Shaping a minibinder against a plant leucine-rich repeat protein

The starting design was a helical minibinder of 94 residues, set against a leucine-rich repeat-containing N-terminal plant-type domain-containing protein from Petrosaviidae. All structures and outcomes described here were predicted by computation, and none was measured.

Target sequence: MCPFPFGHAHTLEQAKKFLSGPIPASLGDPKWGVIDLSRNELTGDASVLFGAAKPTTQIDISRNRFGFDLTGVTFPVNSTALDMNHNMIYGEIPAQINAVGGLVLFNVSYNRLCGEIPSGSVTAKFDEYSYLHNKCLCGAPLPACKSD

Starting binder sequence: MSEDEYWKERAQYFVNFLKMVLGRHYDRGEDDEDDEDLKELIELAKKLGELIKKEDFSAKSKEFKELIKEAKKAVKKYPFKNKEIKKLLLKLLD

This is the structural model for those sequences.
């Protein structure tokens, strides 16, 4: 029984609702146009789904149990939507996000991120609801970081 | 890439992007059960999603062409607060 629908080569969607546990590293190998793994019980490291050179335009891994370091991750530069809300993602938002000039939807709320939100033309497009409910994230549109 | 593959891909991108936009409304408590224009968008997206998953899907079918036309109309009618969202949704249906 094939788990993928007809014409699945560019969309990773079918696996939601039936998945728990970690994703295999090889899941990042196909040239996905859209990744939607939202609303599952997936765990572990999702960084293999990202990369500046990937052709992916939409990534939704929201509402899972992913836990990995976002620091140093690069996002596909042609992305229009990146949704990672409601996970256990930690580290810092990489400054490379500001190279994703066509980004229209960004959401990292409800994670364990820290550090200063990178200042830039892309990050400035999103309101506080894209960033709220993290461990120690700071900087506009959130309250300023405490300097020491 | 065949016409069927092209349209299946774009219709899937439209459906997925709309789901992310609507999920934001729900997460922010901004959904309105009396919003008939929103209900129309949701229903059209569901129909598109079901149609492109059929083994005998054809982008040339009258049903698919009519759904695309209806979806364009519904997106144009809906008062998106963010105009970039409306623009992107319409681009995906071209």

The binder's first helix lay across the target's strands. Its Tyr13 and Asn16 rested on target Val34, Phe17 on target Ala81 and Val104, and Met20 on target Asp60 and Ala81. Lys19 formed salt bridges to target Glu13 and Asp36, Asp27 to target Arg63, and Arg28 to target Asp127. The fourth helix added Glu84, Ile85 and Leu88 around target Val104 and Thr80.

Each step was compared with the baseline, the best design up to that point. Residues below belong to the binder unless assigned to the target.

Arginine in place of Gln12, on the first helix, appeared to impair predicted binding. Glutamine had grazed target Thr11 and Glu13, while the variant could not be placed reliably, leaving the cause uncertain. The mutation was dropped.

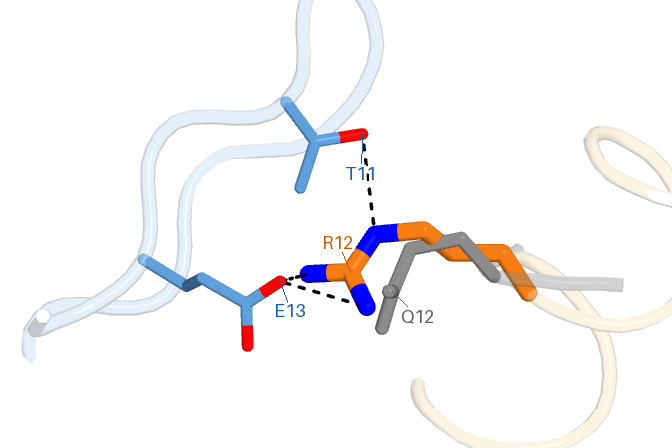
Arginine in place of Gln12 near target Thr11 and Glu13, with the old side chain gray, the new one orange and target residues blue. Throughout, dashed lines are the polar contacts of just the one model drawn; the text follows the consensus of the predictions, so the two can differ.

With methionine engineered in place of Arg24 and lysine in place of Glu66, the target was predicted to find the binder a tighter partner. Position 24 gave up its contact with target Leu105, and position 66, on the third helix, made no lasting contact either way. The binder shifted, and Lys19 traded its bridge to target Glu13 for a hydrogen bond to target Ser38, while Leu88 reached target Val104. Neither mutation could be credited alone, and both entered the baseline.

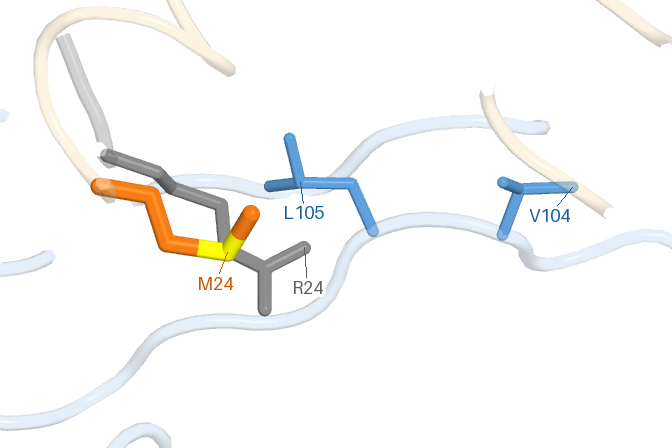
Methionine in place of Arg24, with target Val104 and Leu105.

In silico, affinity declined steeply with arginine in place of Glu9, leucine in place of Asn16 and serine in place of Asp27. No dependable pose emerged. Removing the polar group beside target Val34 or the charge paired with target Arg63 could each have been costly. All three were discarded.

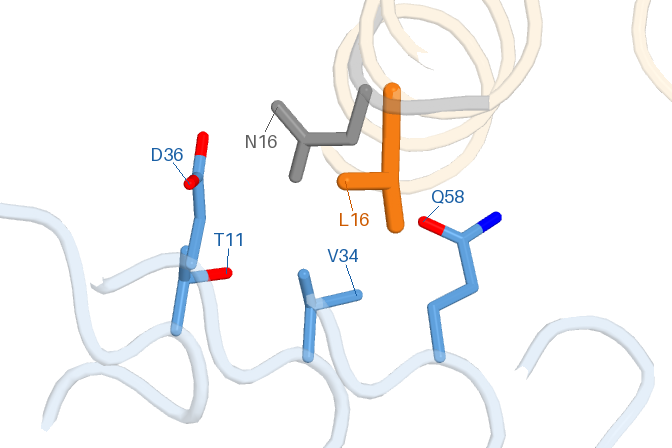
Leucine in place of Asn16, overlaid on the earlier pose near target Val34, Asp36 and Gln58.

Following the introduction of arginine in place of Glu9 and leucine in place of Tyr26, the target was predicted to be bound about as well as before. Arg9 gained a contact with target His10, but position 26 no longer brushed target Arg63, and Leu88 left target Val104. The baseline stood, and Arg9 seemed unlikely to explain the preceding decline by itself.

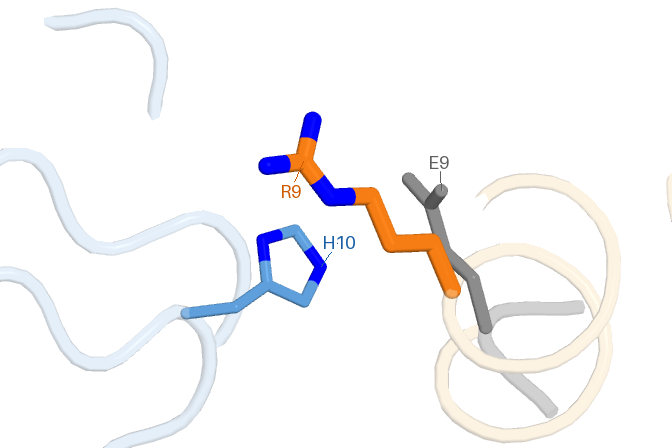
Arginine in place of Glu9, with target His10.

Where valine was put in place of Glu9, glutamate in place of Asp27 and histidine in place of Asn82, computed affinity slipped. Val9 met target Phe6, Glu27 kept the bridge to target Arg63, and loop position 82 lost its slight touch on target Val104. The binder moved, drawing Met20 off target Gln58 and Asp83 and Lys19 off target Ser38. The longer acid may have displaced the helix, though it was not tested alone. None was kept.

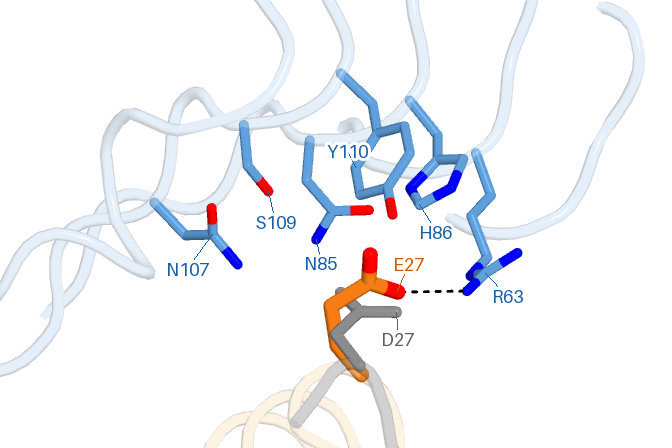
Glutamate in place of Asp27, with target Arg63 and its neighbors.

With histidine in place of Tyr13 and tryptophan in place of Phe17, the binder was expected to bind far less tightly. Tyr13 had lain on target Val34 and Phe17 on target Ala81, Val104 and Leu105, but the variant found no convincing pose. Tryptophan was perhaps too bulky for that patch, although histidine could have contributed. The pair was rejected.

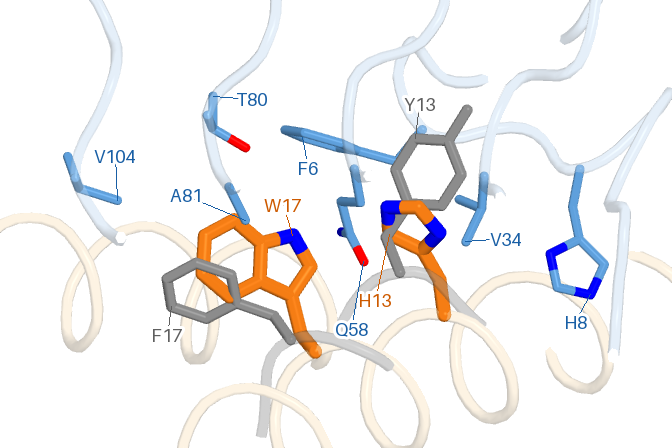
Tryptophan in place of Phe17 and histidine in place of Tyr13, with target Val34, Gln58, Ala81 and Val104.

Asparagine in place of Glu9 appeared to have little effect on modelled binding, and was not retained. The pose shifted, and a position previously without a lasting contact only skimmed target Ala9, suggesting that it lay at the interface's margin.

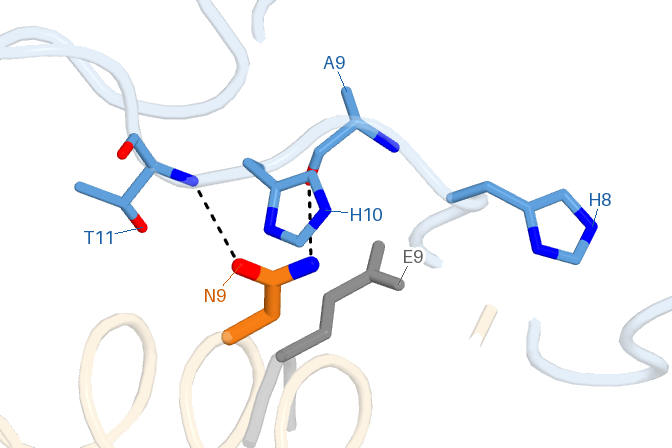
Asparagine in place of Glu9, with target His8, Ala9, His10 and Thr11.

Given lysine in place of Glu84, on the fourth helix, the target was predicted to find the binder a looser partner. Glutamate had rested on target Val104 and paired with target Lys125, whereas lysine hardly reached either in the shifted pose. Repulsion between the two lysines was a plausible cause, and Glu84 stayed.

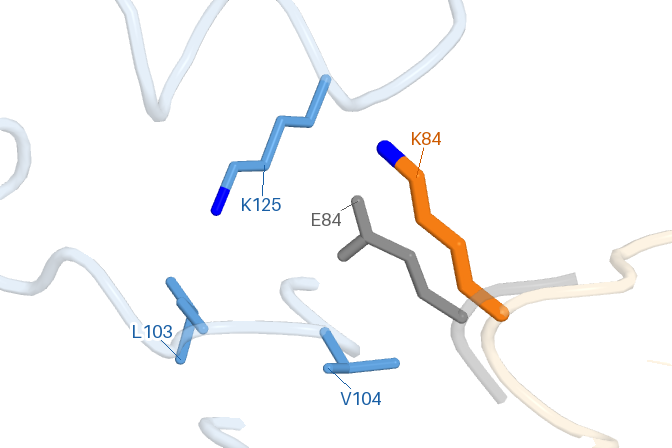
Lysine in place of Glu84, with target Leu103, Val104 and Lys125.

In silico, affinity improved greatly with isoleucine in place of Gln12. The side chain still touched the target only lightly, now at Thr11 and Val34. Asn16 gained a hydrogen bond to target Gln58, while Phe17, Lys19 and Met20 each shed a contact. A branched hydrocarbon probably suited target Val34 better than glutamine or arginine had, though the contacts hardly explained so large a gain. Ile12 joined the baseline.

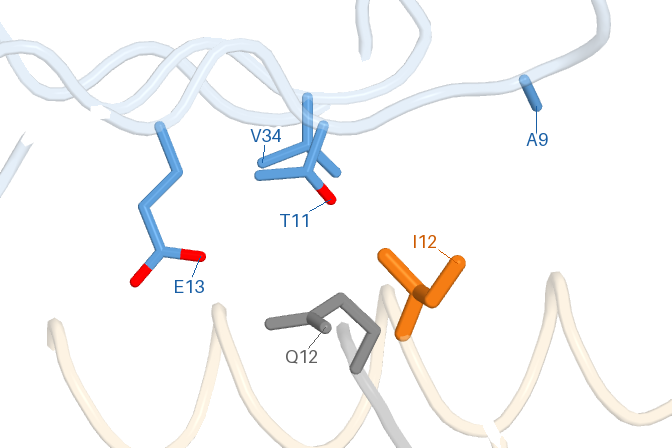
Isoleucine in place of Gln12, with target Thr11, Glu13 and Val34.

Following the introduction of valine in place of Ile85, on the fourth helix, the target was predicted to be bound less well. Yet valine sat more fully on target Val104, Leu88 regained that residue, and Phe17 regained target Leu105. The contacts did not account for the decline, and isoleucine remained.

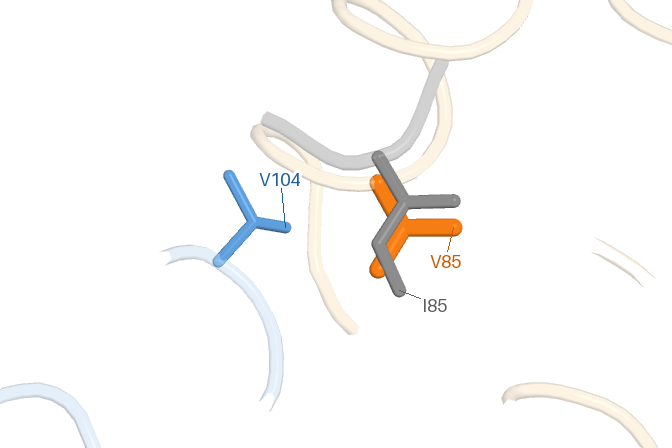
Valine in place of Ile85, with target Val104.

Where glutamine was put in place of Arg28, lysine in place of Asn82 and valine in place of Ile85, computed affinity fell sharply. Gln28 still lay on target Tyr129 but lacked the salt bridge to target Asp127. Lys82 approached the like-charged target Lys125, and Val85 only grazed target Val104. The binder shifted, adding contacts at Met20 and Met24 but breaking Asn16's hydrogen bond. The blame could not be apportioned, and all three were dropped.

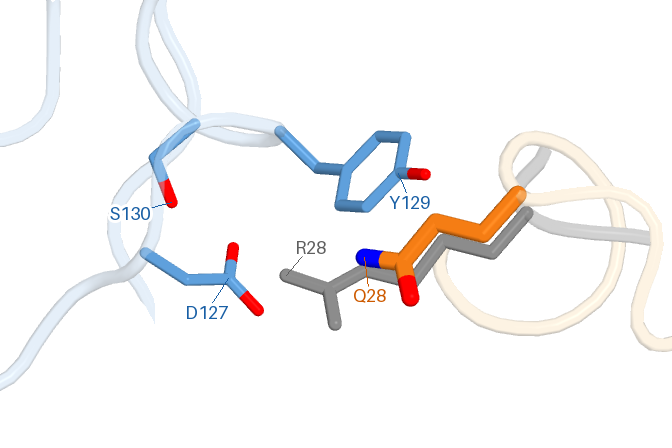
Glutamine in place of Arg28, with target Asp127, Tyr129 and Ser130.

With glutamine in place of Tyr13, asparagine in place of Met24 and serine in place of Asp94, the binder was expected to bind more tightly. Gln13 gave up packing on target Gly33 and Val34 but kept the backbone hydrogen bond to target Gln58. Where methionine had skimmed target Leu105, Asn24 hydrogen-bonded to target Asp83 and Asn107, while terminal Ser94 stayed clear. Phe17 and Leu88 each recovered a hydrophobic contact. A short amide seemed well matched to those polar partners, though its share was not isolated. All three were carried forward.

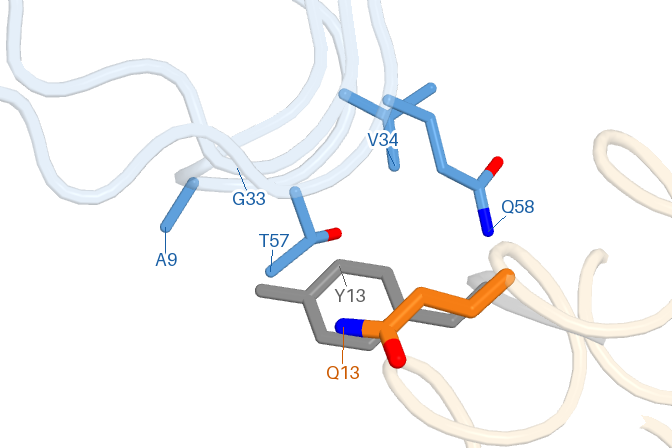
Glutamine in place of Tyr13, with target Gly33, Val34 and Gln58.

Aspartate in place of Phe17, threonine in place of Val21 and isoleucine in place of Leu92 appeared to impair predicted binding severely, and were discarded. No reliable pose was found. Val21 and Leu92 had been marginal contacts, so the likeliest cause was a charge replacing the ring against target Ala81, Val104 and Leu105.

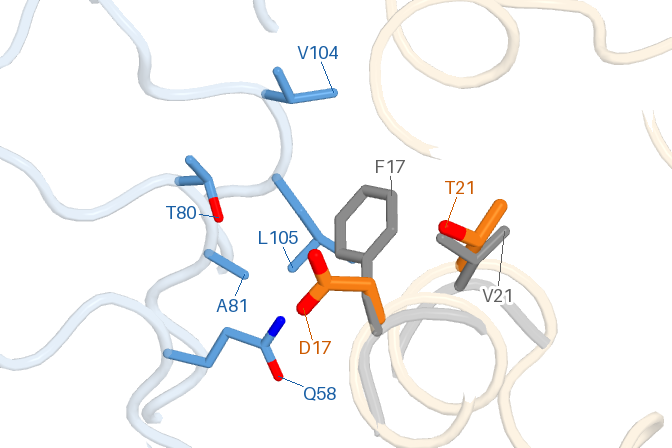
Aspartate in place of Phe17 and threonine in place of Val21, overlaid on the earlier pose near target Ala81, Val104 and Leu105.

With glycine engineered in place of Asn16 and glutamine in place of Arg28, the target was predicted to find the binder a much looser partner. Position 16 lost its packing on target Val34 and its hydrogen bond to target Gln58, and position 28 left target Asp127 and Tyr129. Asn24's hydrogen bonds also vanished, and Lys19 switched from target Asp36 to target Glu13. Glycine may additionally have weakened the helix. Neither mutation was kept.

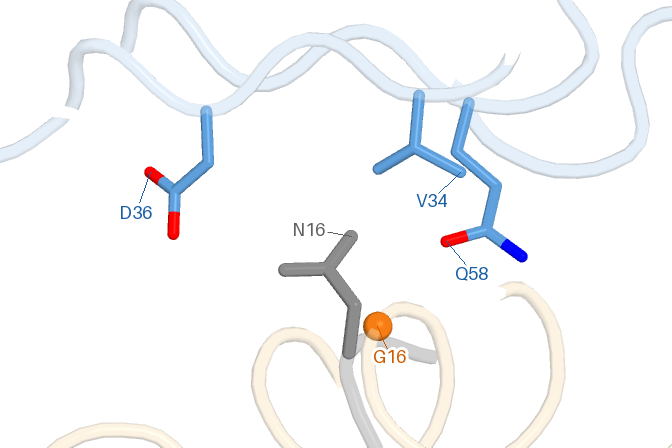
Glycine in place of Asn16, with target Val34, Asp36 and Gln58.

In silico, affinity with glycine in place of Ala59 was on par with the baseline, which was retained. This loop position made no lasting target contact in either form.

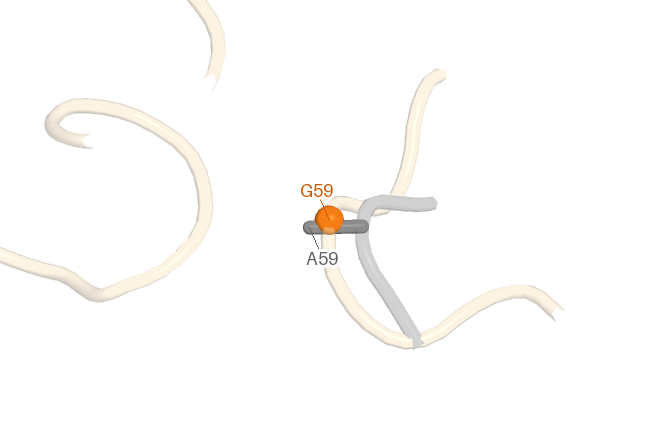
Glycine in place of Ala59, with no target residue close enough to draw.

Following the introduction of lysine in place of both Ile12 and Asn16, and alanine in place of Leu92, the target was predicted to be bound far worse. The variant had no trustworthy pose. Ile12 had by then settled on target His8 and Val34, Asn16 shared that valine, and Leu92 had only brushed target Gln58. Long, charged side chains probably fitted poorly around the valine. The baseline stood.

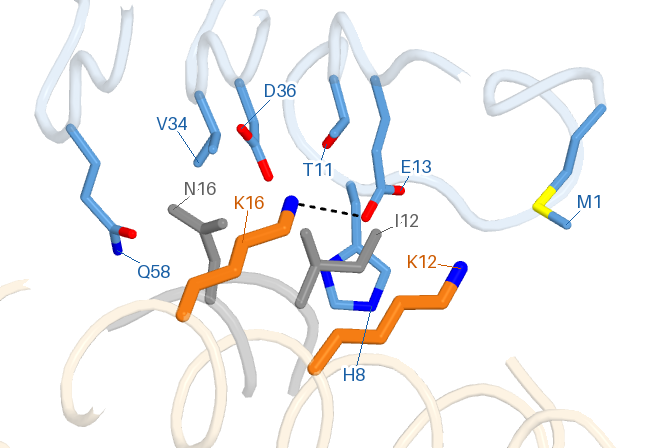
Lysines in place of Ile12 and Asn16, with target His8, Val34, Asp36 and Gln58.

Where asparagine was put in place of Glu84, computed affinity was roughly preserved. Packing on target Val104 survived, although the bridge to target Lys125 was lost, as was that between Lys19 and target Asp36. Both bridges thus looked dispensable, and the earlier lysine had more likely suffered from its own charge or length. Glu84 stayed.

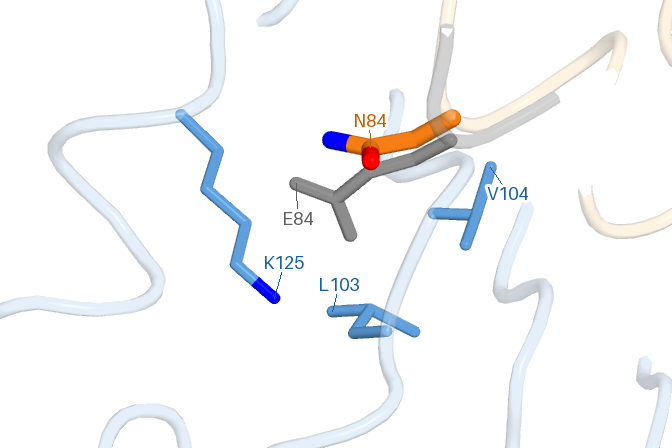
Asparagine in place of Glu84, with target Leu103, Val104 and Lys125.

With valine in place of both Leu51 and Ile85, the binder was expected to bind about as tightly. Position 51, on the second helix, stayed away from the target, and position 85 held its contact with target Val104. Valine's earlier cost there therefore seemed to depend on context. Neither mutation was adopted.

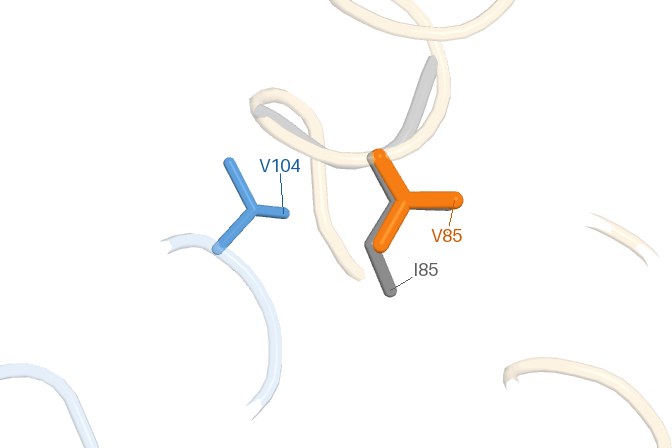
Valine in place of Ile85, with target Val104.

The best design carried Ile12, Gln13, Asn24, Lys66 and Ser94. It had a confidently modelled interface and was predicted to bind far better than the starting design.

Final binder sequence: MSEDEYWKERAIQFVNFLKMVLGNHYDRGEDDEDDEDLKELIELAKKLGELIKKEDFSAKSKEFKKLIKEAKKAVKKYPFKNKEIKKLLLKLLS

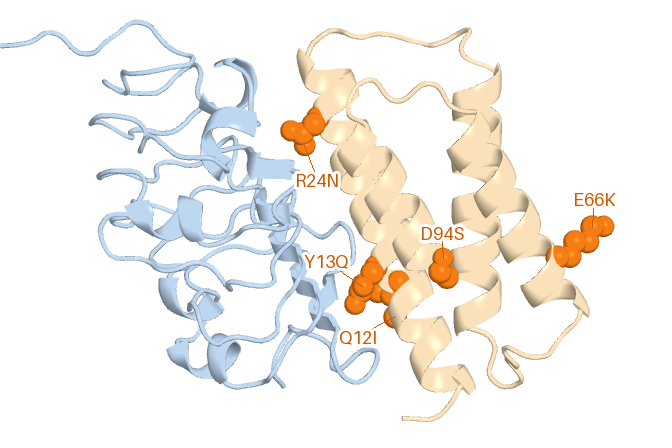
The final complex, with the target pale blue, the binder pale orange and side chains that differ from the start as orange spheres.

The predictions favored a first helix that alternated hydrophobic packing with short polar groups. Isoleucine at position 12, beside target Val34, gave the clearest single gain. Phe17 covered target Ala81, Val104 and Leu105, supported by Met20 and by Ile85 and Leu88 from the fourth helix. Asn16 hydrogen-bonded to target Gln58 and Asn24 to target Asp83 and Asn107, while position 13 kept its backbone bond without needing a ring. Asp27 and Arg28 complemented target Arg63 and Asp127.

The predictions disfavored positive charge at positions 12 and 84, although 84 tolerated a neutral amide. Every variant that replaced Asn16, Phe17, Asp27 or Arg28 also fared worse, always alongside other mutations, so the cautious course was to preserve all four.